A minibinder against a Knr4/Smi1-like protein

A tryptophan in a helix near the end of the chain is the landmark of this site on a Knr4/Smi1-like domain-containing protein from Cytophagales. Around it lie strands bearing hydrophobic and acidic side chains, and a short tail. The binder is a 93-residue miniprotein that meets this surface with its own strands. All structures and binding changes described here are computed predictions, not experimental observations.

Target sequence: MNWISRIEKLPRSASVTYRCNPPVVDEELAFLAAALEVRLPEELRQLYLLTDGLAEELQGIGTTGYLVLPAQVLLHENQRLRQTACYCVHDLLLVAPAYTGDYYGYLIADDGSVSTDIYIWSCTDNTRVRVAASLAEFLVSWVSSELTA

Starting binder: MRVILTKDNPEAEVRDGDYTVRAFFIRPYKARDRTTYKFVFHSEGEMAVVVATQPLDDESPEIEVVAVTDRHTYVFRYNVDTGTLELVEVRPN

Backbone model:
């Protein structure tokens, strides 16, 4: 996986940029995986080793959101939702908000493994709908308005 | 006042009396059979990121877009067919 090239090729409107952060260290990723009882998908792990999340920015204005949450924010949000959501969501590894109250992320199997498929989780009715076959596909489809549910 | 705000014309300025708001069209995206629109509004050093979802009812192309900042609430009407954005109300918070 060449995340540098994939991020550079992400579609964008004229005023939108995507910002990388300093990489996440291996020890932090191991802690996050243990805390969430999950084996991080390799695609996500490789992204974090390059950049701590992926911000969407509006030029001259500021950060308007995240396409992938920074690792510590991801940890905190998953822990918060597991504790406070109306539904049991321990089988989800959520990586990005949809900004509707819904989130995108992975399904976690009973053994802590995850497939590469990305789902949208609905906070209102607990549905999980597959929207992409991988994180890389999800990012391209989301920013180009081609997500299918 | 009405302006065009679309993927191809993604930035506009909307005025109503003393109020001036810079409006940005970020992107549409689909979730669960609905189109969701991401906007950013910037006025007087404040930013609001707003996500608005098109209703399932296809009879009206217009959606309400409400931007809340610390100082004001801005109510817009957005036409998904024409890309027209209109500021219809500004009230202090």
């Amino acid at each position: 996986m060449n995340w540098i090239s994939r991020i550079e090729k992400l579609p964008r409107s004229a005023s939108v940029t995507y910002r990388c952060n300093p990489p996440v260290v291996d020890e932090e990723l191991a802690f996050l995986a243990a805390a969430l009882e999950v084996r991080l998908p390799e695609e996500l792990r490789q992204l974090y080793l390059l950049t701590d999340g992926l911000a969407e920015e509006l030029q001259g204005i500021g950060t308007t959101g995240y396409l992938v949450l920074p690792a510590q924010v991801l940890l905190h949000e998953n822990q918060r939702l597991r504790q406070t959501a109306c539904y049991c969501v321990h089988d989800l590894l959520l990586v990005a908000p949809a900004y509707t109250g819904d989130y995108y992320g992975y399904l976690i199997a009973d053994d802590g493994s995850v497939s590469t498929d990305i789902y949208i989780w609905s906070c209102t009715d607990n549905t999980r709908v597959r929207v992409a076959a991988s994180l890389a596909e999800f990012l391209v489809s989301w920013v180009s308005s081609e997500l299918t549910a | 006042m009405r302006v065009i705000l679309t993927k191809d014309n993604p930035e506009a300025e909307v005025r109503d009396g003393d109020y001036t708001v810079r409006a940005f069209f970020i992107r549409p995206y689909k979730a669960r059979d609905r189109t969701t629109y991401k906007f950013v509004f910037h006025s007087e050093g404040e930013m609001a990121v707003v996500v608005a979802t098109q209703p399932l009812d296809d009879e009206s192309p217009e959606i309400e877009v409400v931007a809340v900042t610390d100082r004001h609430t801005y109510v817009f009407r957005y036409n998904v067919d024409t890309g027209t954005l209109e500021l219809v109300e500004v009230r202090p918070n």

At the outset, binder R27 lies against that tryptophan, target W142, and forms a salt bridge with target E56, as does binder K38. Binder F24 covers target L58 and I61. Substitutions are always in the binder. Each variant is built on and compared with the template, the best design so far.

Variant 1. R2->K + Y29->H is predicted to bind worse. Position 2 makes no steady contact with either side chain. On the third strand, Y29 hydrogen-bonds to the backbone of target A98 and leans on W142, whereas the shorter histidine turns to target Y104 and L147. Binder R27 also loses target V143. The starting design remains the template.

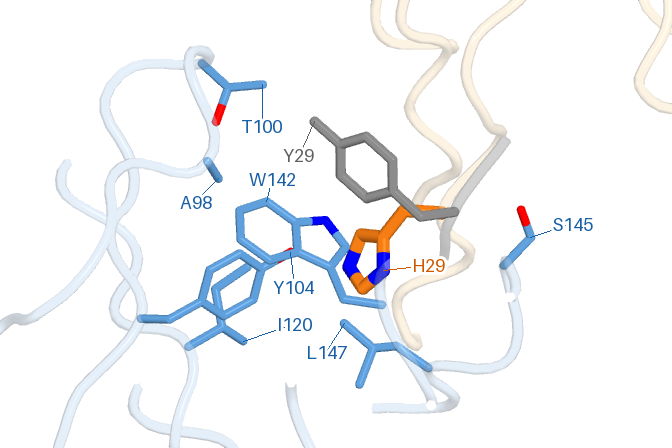
Y29->H among target A98, Y104, W142 and L147, with the old side chain gray, the new one orange and target residues blue. In every panel, a dashed line is a polar contact in that particular model; the description keeps to bonds found in a majority of the models.

Variant 2. With I4->L + Y29->H, the design is predicted to bind worse. Position 4, on the first strand, stays clear of the target. H29 hydrogen-bonds to target Y104 and this time keeps W142, but the links to target A98 and V143 again disappear. As the shared substitution, histidine is the likely cause in this pose.

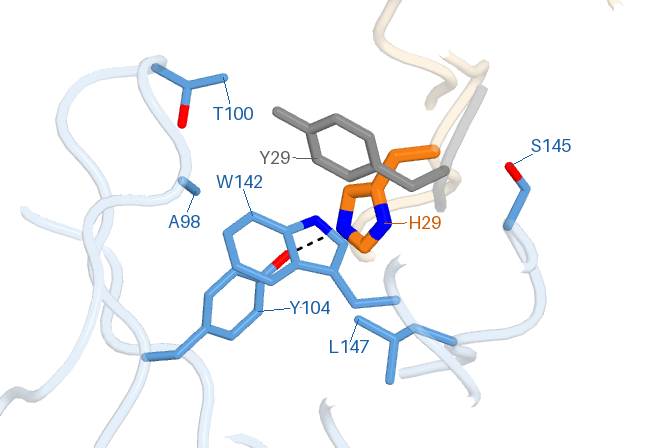
Y29->H beside target A98, Y104, W142 and L147.

Variant 3. F24->L + P28->S is predicted to bind better and becomes the template. Leucine keeps target L58 but no longer reaches I61, while serine retains the backbone hydrogen bond to target S145. The pose shifts: binder Y29 leaves target A98 and W142, binder K7 gains target S144 and E146, and binder E11 reaches target S15. Removing proline may relax the third strand, though neither substitution is tested alone.

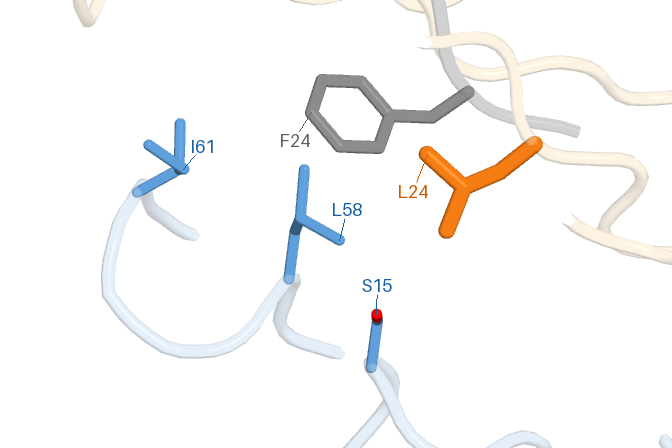
F24->L near target S15, L58 and I61.

Variant 4. The combination L24->M + R32->I + H42->F is predicted to bind much worse. In the template, L24 and H42 both rest against target L58, and loop residue R32 only grazes target A149. Enlarging both neighbours of L58 might crowd it, but the variant has no reliable placement, so contacts cannot settle the cause.

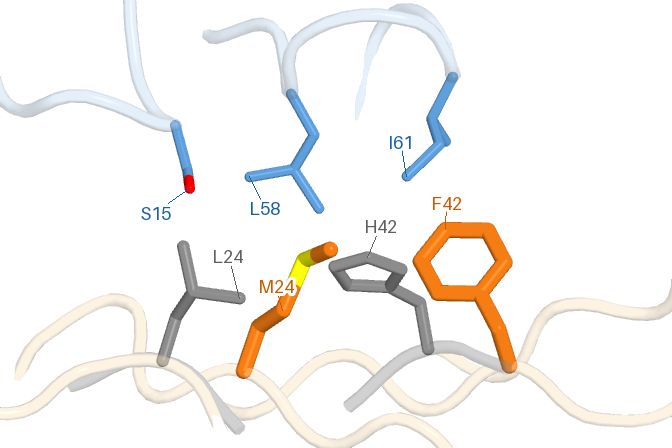
L24->M + H42->F around target S15, L58 and I61.

Variant 5. E11->S + L24->N + R27->F is predicted to bind far worse, with no dependable pose. The substitutions remove the glutamate that hydrogen-bonds to target S15, put a polar amide by the hydrophobic target L58, and erase R27's salt bridge to target E56. Any of these could contribute.

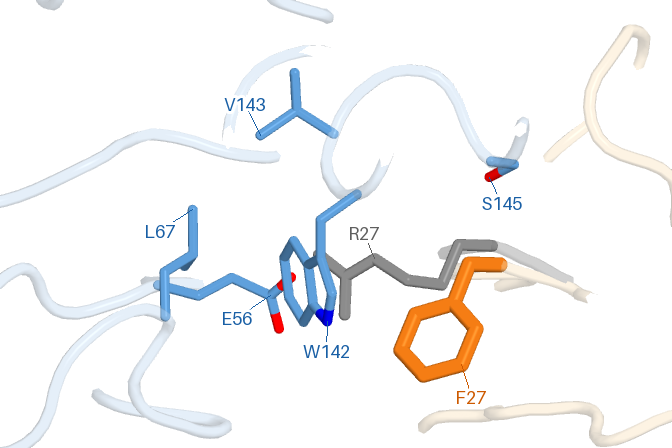
R27->F near target E56, W142 and V143.

Variant 6. L24->Y + S28->T + G45->V is predicted to bind about as well as the template, which is kept. Tyrosine spreads across target S15, L58 and I61, but binder H42 and M47 lose L58, so the gain may be offset. Threonine preserves the bond to target S145, as suits a contact made through backbone. Loop position 45 gives up a marginal contact with target I61.

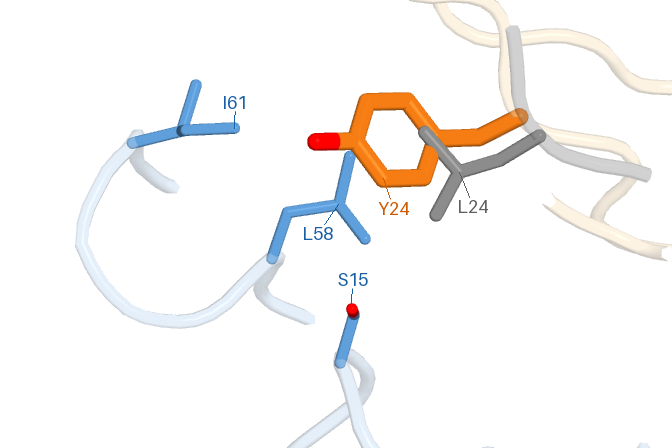
L24->Y beside target S15, L58 and I61.

Variant 7. For K7->R + P10->T, the design is predicted to bind much worse. From its loop, K7 hydrogen-bonds to the backbone of target S144, touches S145 and pairs with E146. Arginine has the same charge yet holds none of these, so charge alone seems insufficient. Threonine only brushes target S13, where proline sat snugly.

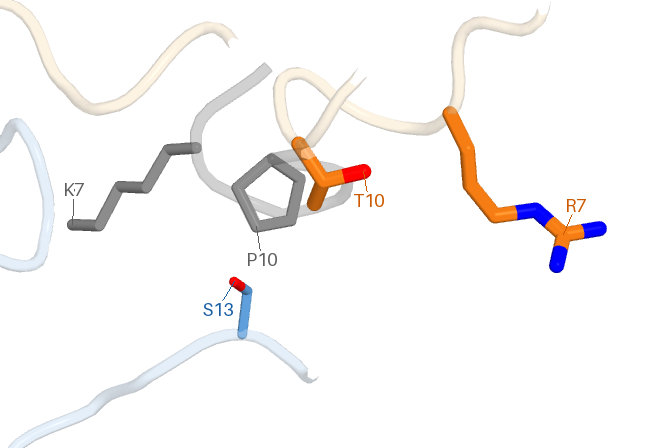
K7->R + P10->T near target S13, with the earlier binder laid onto the new pose.

Variant 8. K7->D + R34->Q is also predicted to bind far worse. Aspartate loses the lysine's contacts and may be repelled by target E146. On the fourth strand, neutral glutamine drops R34's salt bridge to target D102. Binder E11 leaves target S15, and new contacts from binder D8 and N9 to target S13 apparently do not compensate.

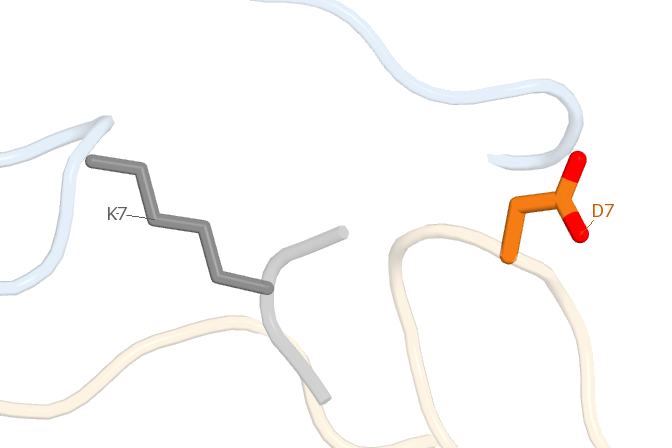
K7->D, with the earlier binder laid onto the new pose and no target residue close enough to draw.

Variant 9. The pair R27->A + H42->F is predicted to bind much worse and yields no credible pose. Alanine has neither the charge to pair with target E56 nor the reach to cover W142. However, the phenylalanine introduced by target L58 also appeared in variant 4, so the blame cannot go to position 27 alone.

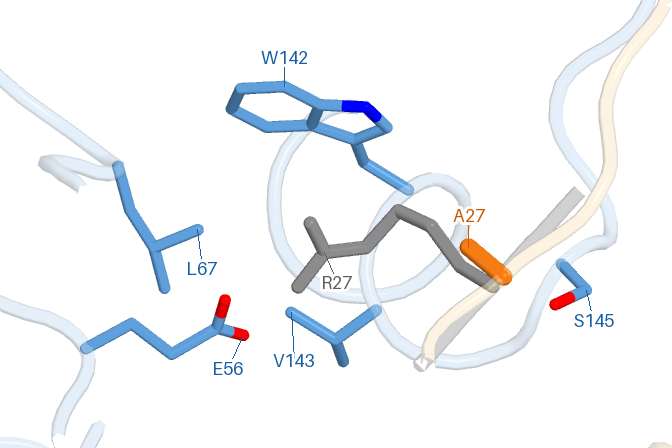
R27->A near target E56, W142 and V143, with the variant laid onto the earlier design's pose.

Variant 10. E11->G + L24->A is predicted to bind far worse. Glycine gives up the second strand's hydrogen bonds to target S15. Alanine still touches target L58 but offers little surface, and binder H42 and M47 lose that leucine too. Binder K7's salt bridge to target E146 also goes, suggesting a broader loosening.

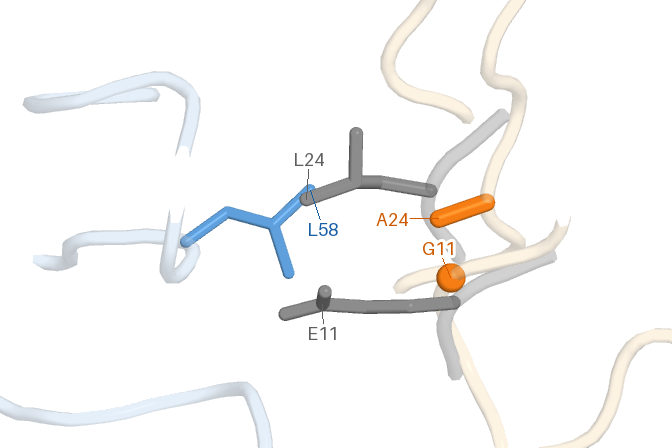
E11->G + L24->A with target L58, the earlier binder laid onto the new pose.

Variant 11. With K7->R + Y29->K, the design is predicted to bind much worse, and its position on the target is uncertain. Arginine again displaces the lysine serving target S144 to E146. The template's Y29 nestles among target I120, L147, T148 and A149, a largely nonpolar patch that probably suits a ring more than a charged lysine.

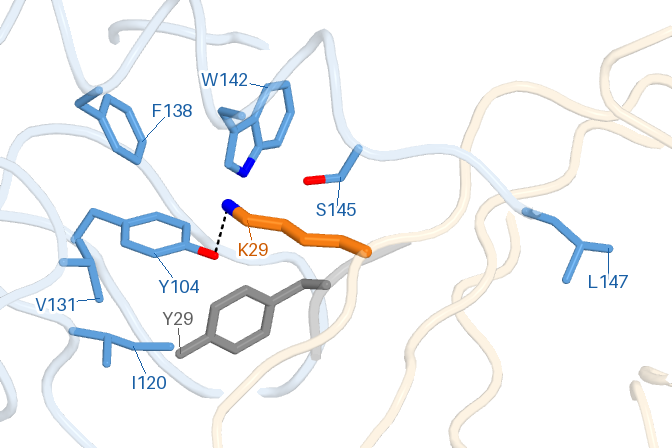
Y29->K among target Y104, I120, W142 and L147.

Variant 12. L24->F + A31->H is predicted to bind better, and both substitutions are carried forward. The restored phenylalanine spans target L58 and I61. H31 reaches target I120 and A149, where alanine had no steady contact, while binder Y29 releases target I120 and T148. Binder K30 forms a backbone-to-backbone hydrogen bond with target L147, and binder R32 bonds to target T127. Either ring may help by filling space at the interface.

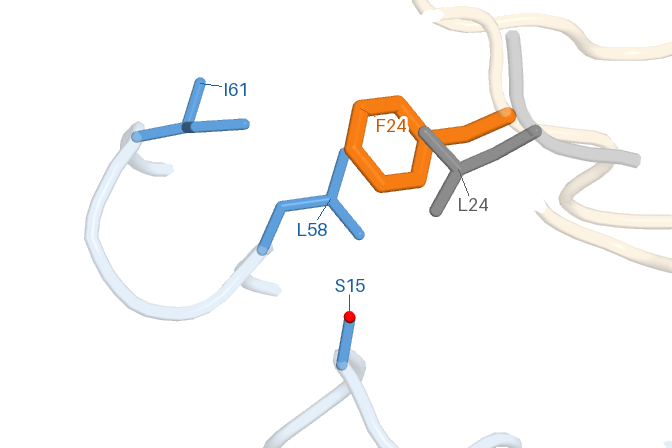
L24->F near target S15, L58 and I61.

Variant 13. Y29->H + R32->K + D33->G is predicted to bind better, giving a new template. Loop residue K32 keeps arginine's links to target D125 and T127, adds a hydrogen bond to S122, and pairs its backbone with that of A149. G33 makes no steady contact but may let the loop bend more freely. H29 only skims its neighbours, including target L147, where tyrosine rested. Unlike variants 1 and 2, this design accommodates histidine, perhaps because the pose differs or the accompanying changes outweigh a cost.

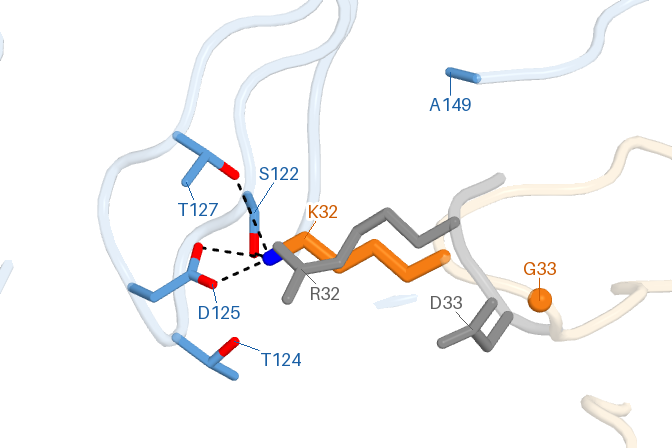
R32->K + D33->G by target S122, D125, T127 and A149.

Variant 14. K7->L + K38->N is predicted to bind about the same, so the template stands. Leucine keeps only target S145. On the fourth strand, asparagine loses K38's contacts with target E56 and T64, while binder R27 regains a hydrogen bond to the backbone of target W142. The contacts do not explain why losing two salt bridges costs so little, but this template evidently does not require them.

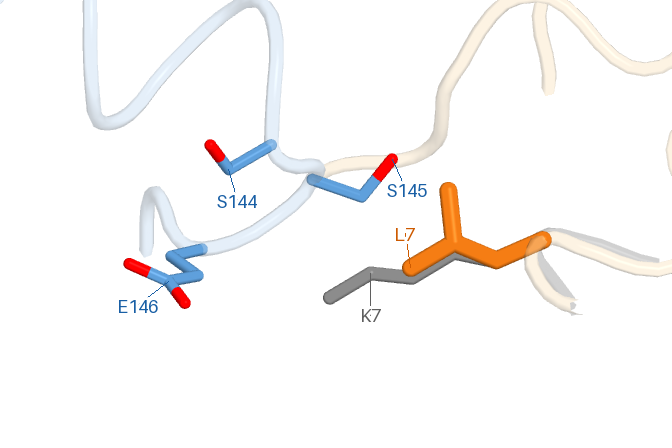
K7->L beside target S144, S145 and E146.

Variant 15. R22->L + R27->E is predicted to bind far worse, and no convincing complex emerges. R22, on the third strand, has only a glancing contact with target I61. The likelier culprit is position 27, where glutamate would face the like-charged target E56, although it is not tested alone.

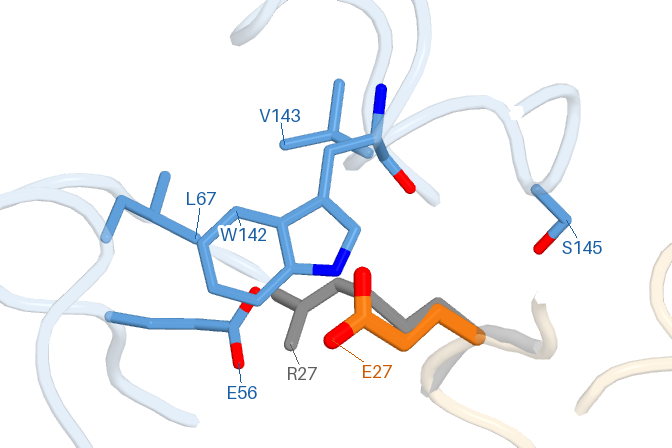
R27->E near target E56, W142 and V143, with the variant laid onto the earlier design's pose.

Variant 16. F24->Y + R27->N is predicted to bind about equally well and is not adopted. Tyrosine keeps target L58 and I61 and adds S15. Asparagine loses the salt bridge to target E56 but stays against W142 and hydrogen-bonds to its backbone. A neutral hydrogen-bond donor can apparently stand in for arginine here.

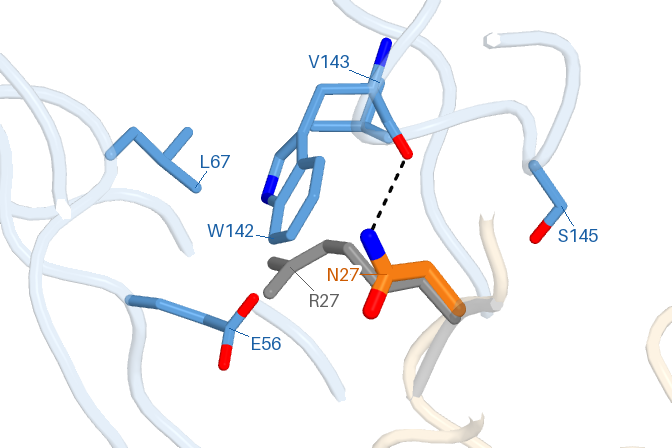
R27->N near target E56, W142 and V143.

The best design overall is variant 13, predicted to bind far better than the start, with a confidently modelled interface. It carries P28->S + Y29->H + A31->H + R32->K + D33->G.

Final binder: MRVILTKDNPEAEVRDGDYTVRAFFIRSHKHKGRTTYKFVFHSEGEMAVVVATQPLDDESPEIEVVAVTDRHTYVFRYNVDTGTLELVEVRPN

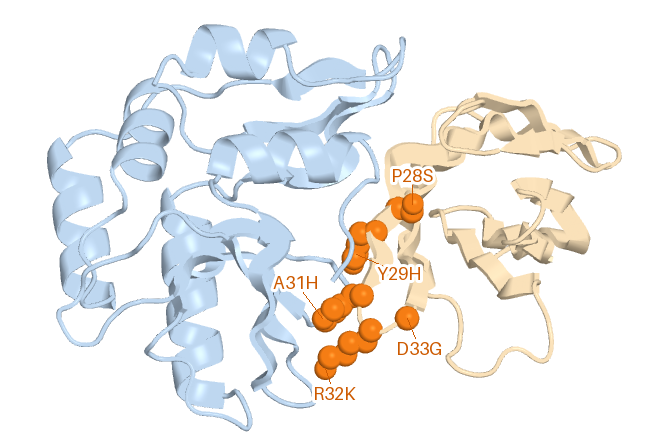
The whole final complex, with the target pale blue, the binder pale orange and side chains that differ from the start as orange spheres.

The predictions favor a binder that follows the target's tail through backbone hydrogen bonds, from binder S28 to target S145 and from binder K30 and K32 to target L147 and A149. Alongside these, they favor histidine at binder position 31 against target I120, and lysine at 32 reaching target S122, D125 and T127. Target L58 and I61 suit a sizeable hydrophobic side chain at binder position 24, with phenylalanine, tyrosine and leucine all workable. Binder V40, H42, M47, V49 and V51 extend this cover across target L58, I61, T64 and Y99.

Beside target E56 and W142, binder position 27 favors a hydrogen-bond donor, arginine or asparagine. Position 7 takes lysine, or leucine in the later template, and E11 supplies a hydrogen bond to target S15. The choices to avoid are arginine or aspartate at 7, alanine, asparagine or methionine at 24, alanine, phenylalanine or glutamate at 27, lysine at 29 and phenylalanine at 42. Each appears only alongside other substitutions, so these are cautions drawn from predicted losses in combination.